Mutating a nanobody against a RelE/ParE family toxin

A tyrosine on a strand of the target, with hydrophobic helix residues beside it, marks the site where this nanobody is modelled. The target is a type II toxin-antitoxin system RelE/ParE family toxin from Campylobacterales. Structures and binding changes alike are computed rather than measured, reflecting how a model rates each variant's predicted interface.

Target sequence: MAMSYNIAYEKKVIKFLKKLAKSAPREFVKIDIFLNESLATCENPCTLPNAKHLQGFNDNRYRWRLGDYRIIGIVKNDTFQVIQIIKVAKRDENTYKGL

Starting nanobody: QVQLQESGGGLVQAGGSLRLSCAASGRILKPNVMGWFRQAPGKEREFVTAIKLNGGSTNYADSVKGRFTISRDNAKNTAYLQMNSLKPEDTAVYYCAGTLSLDARSESDFDYWGQGTQVTVSS

This is the structural model for those sequences.
């Protein structure tokens, strides 16, 4: 089988994405396609062209750039390959707030 | 908003079989767990079964073990419920559900729901 990752979401990210699906459906579709057709199916999400390792954290934390949005997650390769999405936000001064 | 759609419900005689299907009715995020709940008239909605995307592990309510089998097609975000040896007590509206969490412990953990399909088992 090809390498793949399960995408998991923190509760506040789920709430944000559900709201986005209603308020900005085209942006929601772009994020969904990236998460479930690119990020989840690639061999190494950390080496994608839009990926950046976020230093200064005790975990394997990355940011993926997607148009005006930044997707922040923790890549876990323990028993199962999981990417835990901890934030989705528009690019601005608040992108990294509360990390 | 209804994001899942059940099919395959209907009227069947006791001892018979039905196969329920559940598919997304629009675009949804890929669920990590899909499952089935049911609600009989005058009763609270109850857990029937669920299957995890990762590892494919399953969980069944005691009342359906050995008679019902859950499966899923991960590529299509589709779940199936094979119901065998049906009893009048299985009569209920059956709901498909999915969650974006890695695990699901209660009904409130499910993020996507269907409208339900009626299953009626006559004696």
């Amino acid at each position: 089988m090809a390498m793949s990752y399960n995408i998991a979401y923190e509760k506040k990210v789920i709430k944000f994405l559900k709201k986005l699906a209603k308020s900005a459906p085209r942006e929601f579709v772009k994020i969904d396609i990236f998460l479930n057709e690119s990020l989840a199916t690639c061999e190494n999400p950390c080496t994608l062209p839009n990926a950046k390792h976020l230093q200064g954290f005790n975990d394997n934390r990355y940011r993926w750039r997607l148009g005006d949005y930044r997707i922040i997650g923790i890549v876990k390769n323990d028993t199962f390959q999981v990417i835990q999405i901890i934030k989705v936000a528009k690019r601005d001064e608040n992108t990294y707030k509360g990390l | 908003q209804v994001q899942l759609q059940e099919s395959g419900g209907g009227l069947v005689q006791a001892g018979g079989s039905l196969r329920l299907s559940c598919a997304a009715s629009g675009r949804i995020l890929k669920p990590n767990v899909m499952g089935w709940f049911r609600q009989a008239p005058g009763k609270e909605r109850e857990f029937v079964t669920a299957i995890k995307l990762n590892g494919g592990s399953t969980n069944y309510a005691d009342s359906v073990k050995g008679r019902f089998t859950i499966s899923r097609d991960n590529a299509k975000n589709t779940a199936y419920l094979q119901m065998n040896s049906l009893k009048p007590e299985d009569t209920a509206v059956y709901y498909c559900a999915g969650t974006l969490s890695l695990d699901a412990r209660s009904e409130s953990d499910f993020d996507y729901w269907g409208q339900g399909t009626q299953v009626t088992v006559s004696s």

At the start, binder L29 in CDR1 and L100 in CDR3 both rest against that tyrosine, target Y9. Binder N32, N54 and L102 meet the neighboring strand residues, while binder R27 and D111 form salt bridges with target D32 and K18, respectively. Every mutation is in the binder, and each mutant is made from and compared with the baseline, the best design so far.

L100V shortens the CDR3 leucine that lies against target Y9 and I14. The mutation is predicted to impair binding severely. The mutant cannot be placed reliably on the target, so there are no contacts to explain the loss. Valine branches right next to the backbone, which may interfere with how the loop sits.

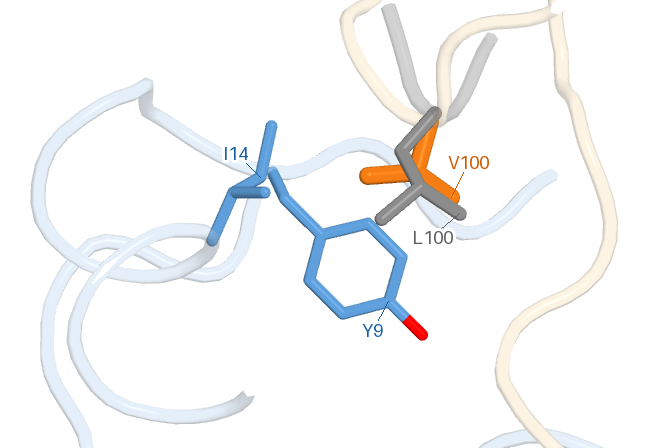
L100V beside target Y9 and I14, with the old side chain in gray, the new one in orange and target residues in blue. Each close-up shows one of several predicted models, with close polar atoms joined by dashes; the text counts only contacts that most of the models share.

L29D+L102P changes two leucines: L29 in CDR1 touches target Y9, L17, F28 and D32, and L102 in CDR3 covers target A8 and V82. The pair is predicted to weaken binding greatly, and no dependable pose emerges. A charge in a hydrophobic patch and a proline restricting CDR3 are both plausible causes, and their effects cannot be separated.

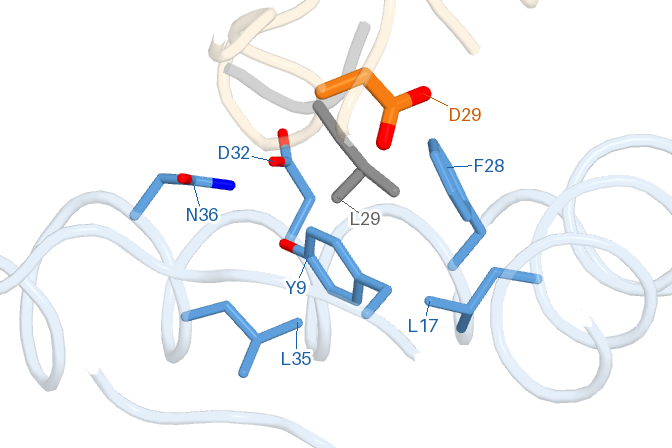
L29D, with the mutant laid onto the earlier design's pose, near target Y9, L17, F28 and D32.

L29I swaps the same CDR1 leucine, still against target Y9, L17, F28 and D32, for its isomer. This is predicted to impair binding, and the placement is again uncertain. Since size and hydrophobicity hardly change, side chain shape is the likely issue.

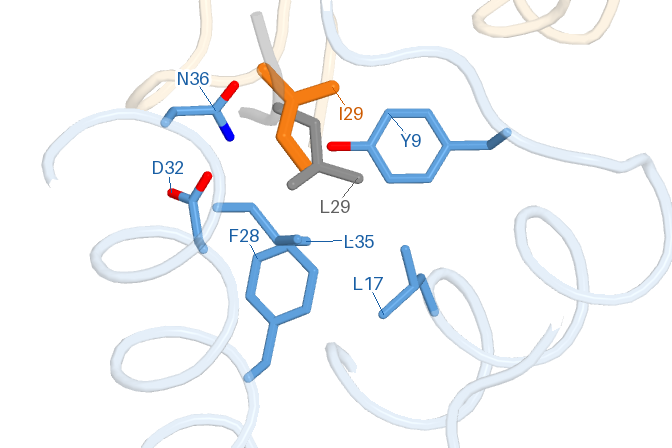
L29I among target Y9, L17, F28 and D32.

L100A trims the leucine on target Y9 and I14 to a methyl group. The mutation is predicted to improve binding and joins the baseline. A100 still touches both residues, and its backbone now hydrogen bonds with that of target Y9. The pose shifts: binder I28 takes over target F28 and D32 from L29, and binder T99 gains a hydrogen bond to target K11. A small, unbranched residue probably lets CDR3 approach the strand in a way that neither leucine nor valine allows.

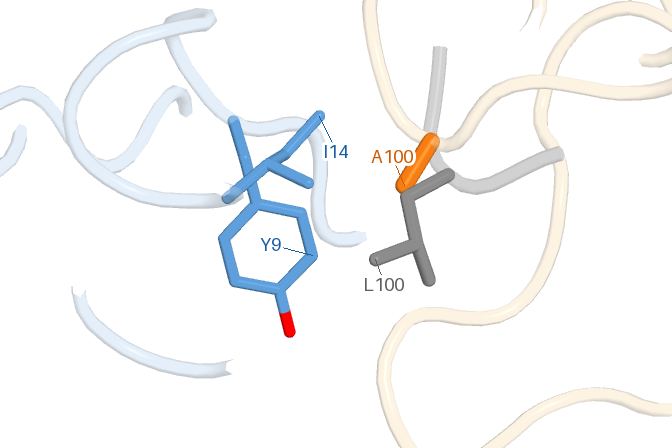
L100A next to target Y9 and I14.

L29I is now made in the shifted pose, where the leucine meets target Y9, I14 and L17. It is predicted to weaken binding. Isoleucine keeps Y9 and L17 but misses I14, and binder T99 loses its bond to target K11, although binder Y112 reaches target K18. Branching near the backbone seems to fit this patch less well.

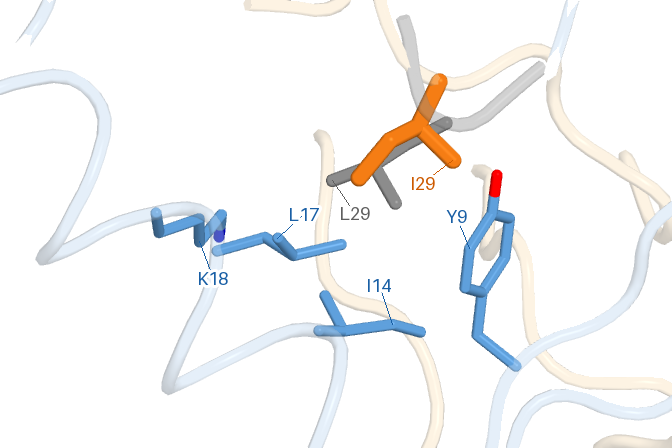
L29I with target Y9, I14, L17 and K18.

I28R puts a long, charged side chain in place of the CDR1 isoleucine that leans on target F28 and D32. The change is predicted to impair binding sharply, leaving no trustworthy pose. Arginine could in principle pair with D32, but losing a compact hydrophobic partner for F28 probably costs more.

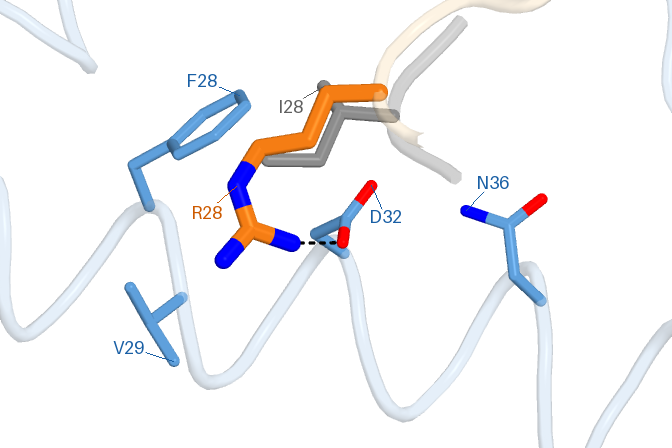
I28R near target F28, V29, D32 and N36.

K30R+T58A alters a CDR1 lysine that grazes target N36 and a CDR2 threonine with no lasting target contact. Predicted binding is essentially unchanged, and the baseline keeps only L100A. Neither new residue settles against the target, which likely explains the indifference.

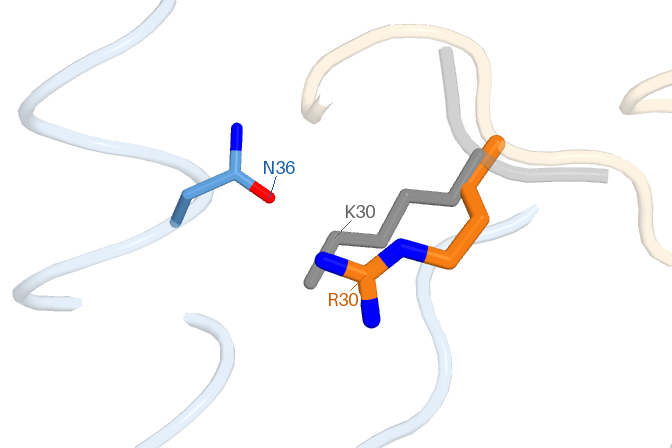
K30R shown with target N36.

S101D adds a negative charge in CDR3, where the serine hydrogen bonds to the backbone of target Y9. This is predicted to weaken binding. D101 bonds to Y9 through its own backbone, and binder L102 picks up target Q84, so the contacts show no obvious loss. One possibility is that a short carboxylate is poorly accommodated so close to the strand and target E10.

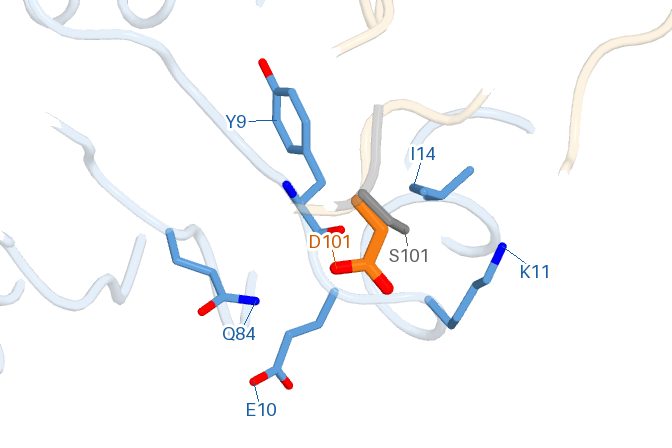
S101D beside target Y9, E10, K11 and Q84.

S101Q replaces that serine, bonded to the target Y9 backbone, with a longer neutral amide. The mutation is predicted to strengthen binding, and the baseline becomes L100A+S101Q. Q101 lies along target K11, which now hydrogen bonds to the backbone of binder S108 instead of to binder T99 and D109. Glutamine probably has the reach to cover the lysine's hydrocarbon stem while keeping a polar tip.

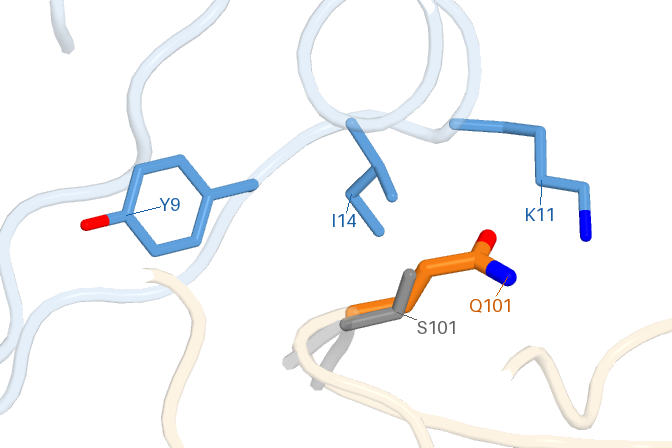
S101Q with target Y9, K11 and I14.

R27G+D111F removes two charges. R27 in CDR1 forms salt bridges with target D32 and E37, while D111 in CDR3 pairs with target K11, touches I14 and bonds to K18 through its backbone. Together the mutations are predicted to impair binding. G27 only brushes target D32 and N36, F111 rests on target K11, I14 and K15, and binder S108 loses its bond to K11. The added packing apparently fails to repay what is lost, though either mutation could be responsible.

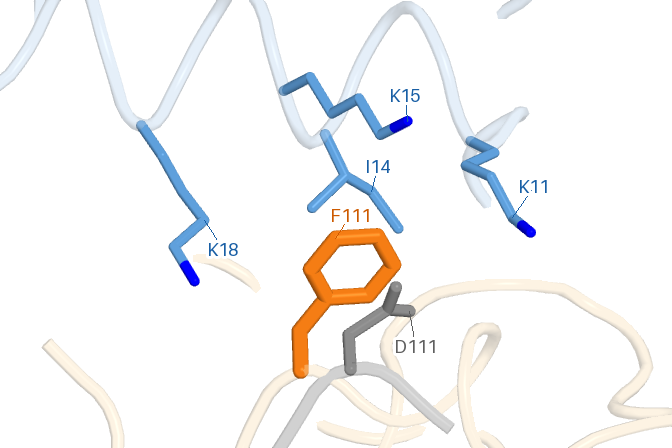
D111F among target K11, I14, K15 and K18.

I28V takes one carbon from the CDR1 side chain on target F28 and D32. Binding is predicted to stay about level, so the baseline stands. Valine keeps both contacts, suggesting that the extra carbon contributes little.

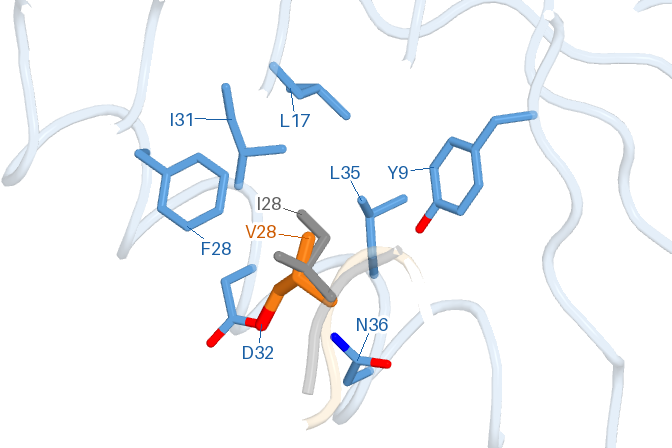
I28V facing target F28, I31, D32 and L35.

R27M+D109Q neutralizes the arginine paired with target D32 and E37 and a CDR3 aspartate that skims target K11. The prediction hardly moves, and neither mutation is kept. Neither new side chain holds a target contact. Binder L29 gains target F28 as binder I28 loses target D32, and a hydrogen bond to target N6 passes from binder N32 to N54. The salt bridges appear dispensable, or these rearrangements offset them.

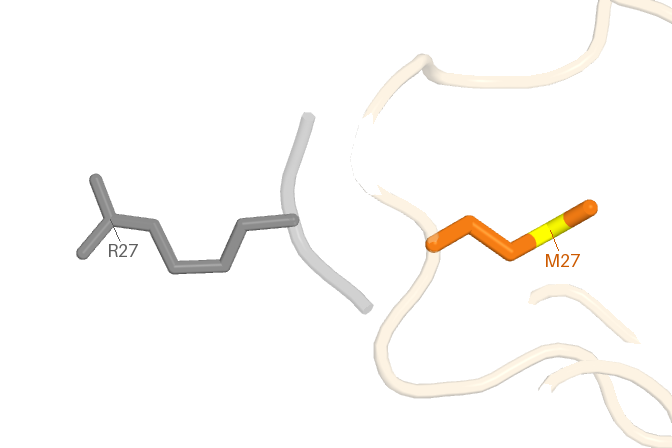
R27M, with the old binder laid onto the new pose and no target residue close enough to draw.

I28L moves the branch point of the isoleucine contacting target F28 and D32. No appreciable change in binding is predicted, and I28 stays. Leucine holds both contacts and adds target L35. This position seems to accept aliphatic side chains of several shapes.

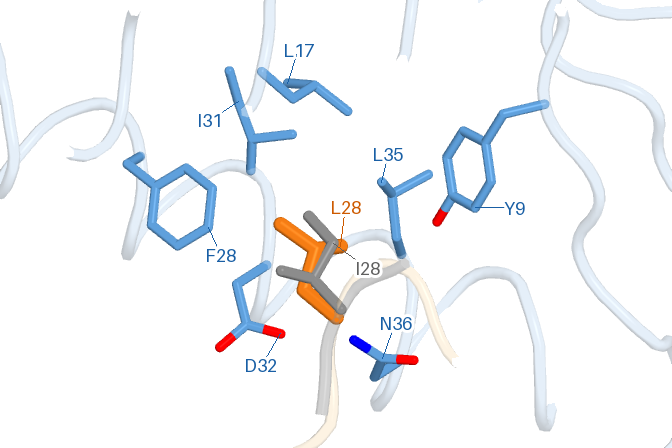
I28L beside target F28, D32, L35 and N36.

R27K keeps the positive charge of the residue that bridges to target D32 and E37. Predicted binding remains similar, leaving the baseline as it is. Lysine makes only glancing contact with target D32, N36 and E37, a further sign that these salt bridges add little.

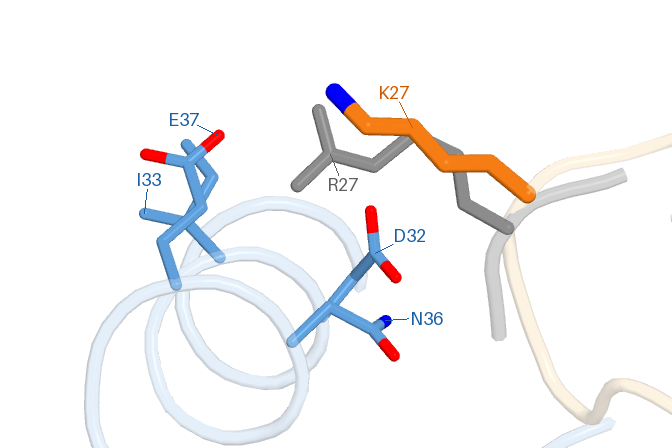
R27K near target D32, I33, N36 and E37.

T99N changes a CDR3 threonine that has only marginal contact with target I14. The mutation is predicted to weaken binding drastically. No reliable pose is found, and so light a contact does not explain the loss. Threonine may help shape the loop that presents binder A100 to the strand.

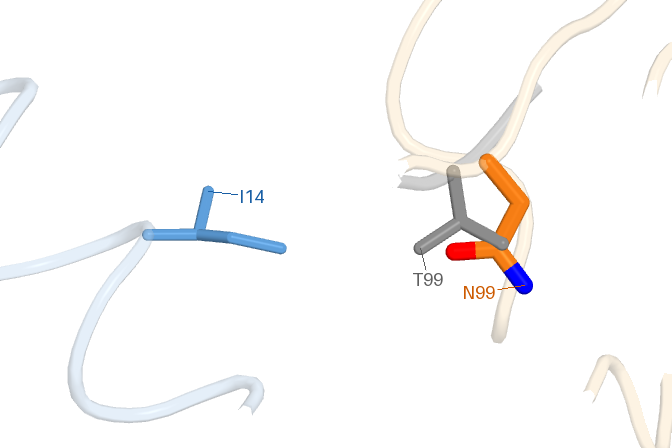
T99N shown with target I14.

L29F places an aromatic ring where leucine meets target Y9, I14 and L17. The mutant is predicted to bind about as well as the baseline and is not carried forward. F29 keeps those partners and reaches target K18, but binder A100 loses target I14. The patch apparently has room for a ring, with one contact traded for another.

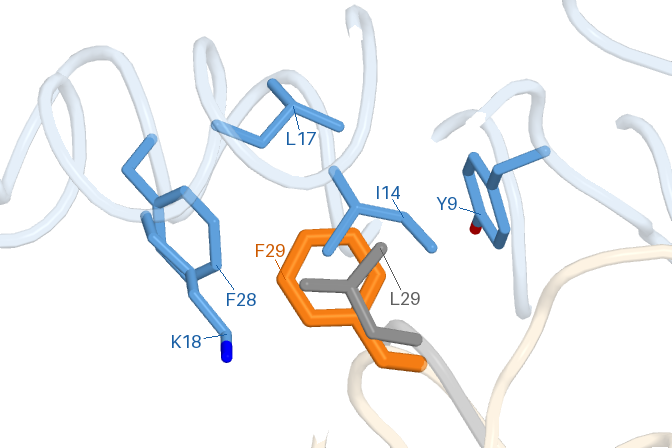
L29F among target Y9, I14, L17, K18 and F28.

Q101I exchanges the glutamine lying along target K11 for a branched hydrophobic residue. This is predicted to impair binding heavily. I101 touches target Y9 as well as K11, so lost contact is not the explanation. Branching beside the backbone may strain this stretch of CDR3, as suspected for valine at position 100.

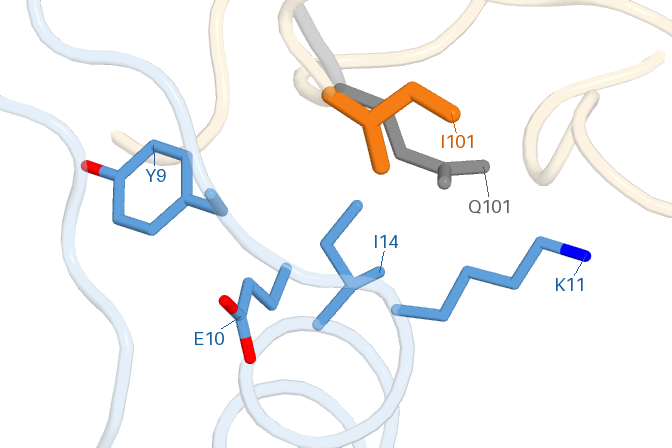
Q101I with target Y9, E10, K11 and I14.

M34R+N54R introduces two arginines, one at a CDR1 methionine with no regular target contact and one at a CDR2 asparagine touching target F80. The pair is predicted to improve binding, and both enter the baseline. R54 spans target N6 and F80, while R34 stays off the target. Binder R27 gives up both salt bridges, and binder I28 loses target D32. Arginine's length and flat end may suit the surface around F80, but an indirect effect of R34 is also possible, so neither earns sole credit.

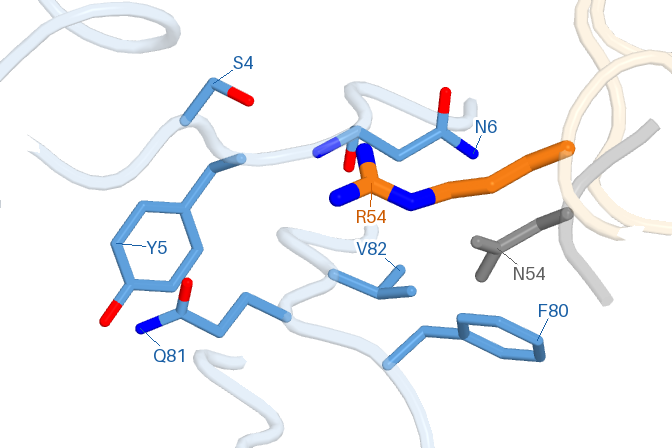
N54R near target Y5, N6, F80 and Q81.

R27G strips the side chain from an arginine that now rests on target F28. The mutation is predicted to weaken binding. G27 makes just a faint contact with target D32. Because methionine and lysine are tolerated earlier with little or no contact, the likelier cause is that glycine loosens CDR1, though losing F28 may contribute.

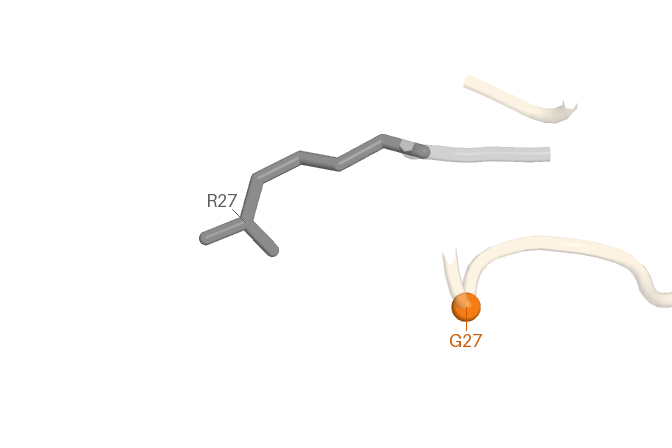
R27G, with the old binder laid onto the new pose and no target residue near enough to show.

The best design overall is L100A+S101Q+M34R+N54R. It is predicted to bind far better than the starting nanobody, with moderate confidence in its modelled interface.

Final sequence: QVQLQESGGGLVQAGGSLRLSCAASGRILKPNVRGWFRQAPGKEREFVTAIKLRGGSTNYADSVKGRFTISRDNAKNTAYLQMNSLKPEDTAVYYCAGTAQLDARSESDFDYWGQGTQVTVSS

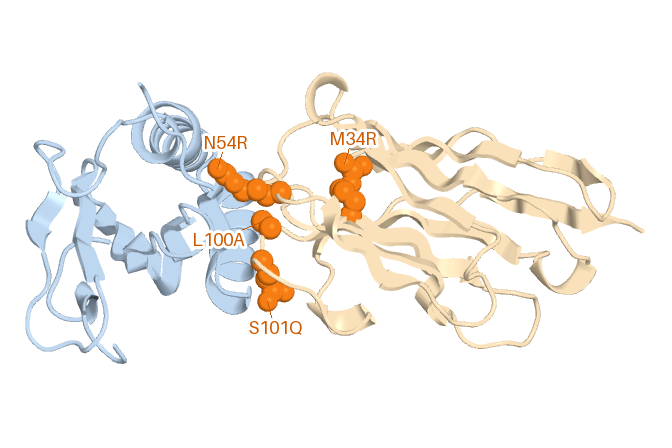
The whole final complex, with the target in pale blue, the binder in pale orange and side chains that differ from the start as orange spheres.

For this target, the predictions favor a binder that lies close along the strand around target Y9 and covers the hydrophobic surface of target I14, L17 and F28. In CDR3 this means a small alanine at position 100, bonded backbone to backbone with Y9, a long neutral glutamine at 101 against target K11 and I14, and threonine retained at 99. In CDR1 it means leucine or phenylalanine at 29 and an aliphatic residue at 28. Arginines at 34 and 54 are favored as a pair, with only R54 touching the target. Binder N32 bonds to target N6 and I7, L102 covers target A8 and V82, and S108, D111 and Y112 engage target K11 or K18, though none of these is tested alone.

The predictions disfavor valine at binder position 100, isoleucine at 29 or 101, aspartate at 101, arginine at 28, asparagine at 99 and glycine at 27, along with the pairs L29D+L102P and R27G+D111F. Close backbone fit and side chain shape appear to matter more here than salt bridges to target D32 and E37.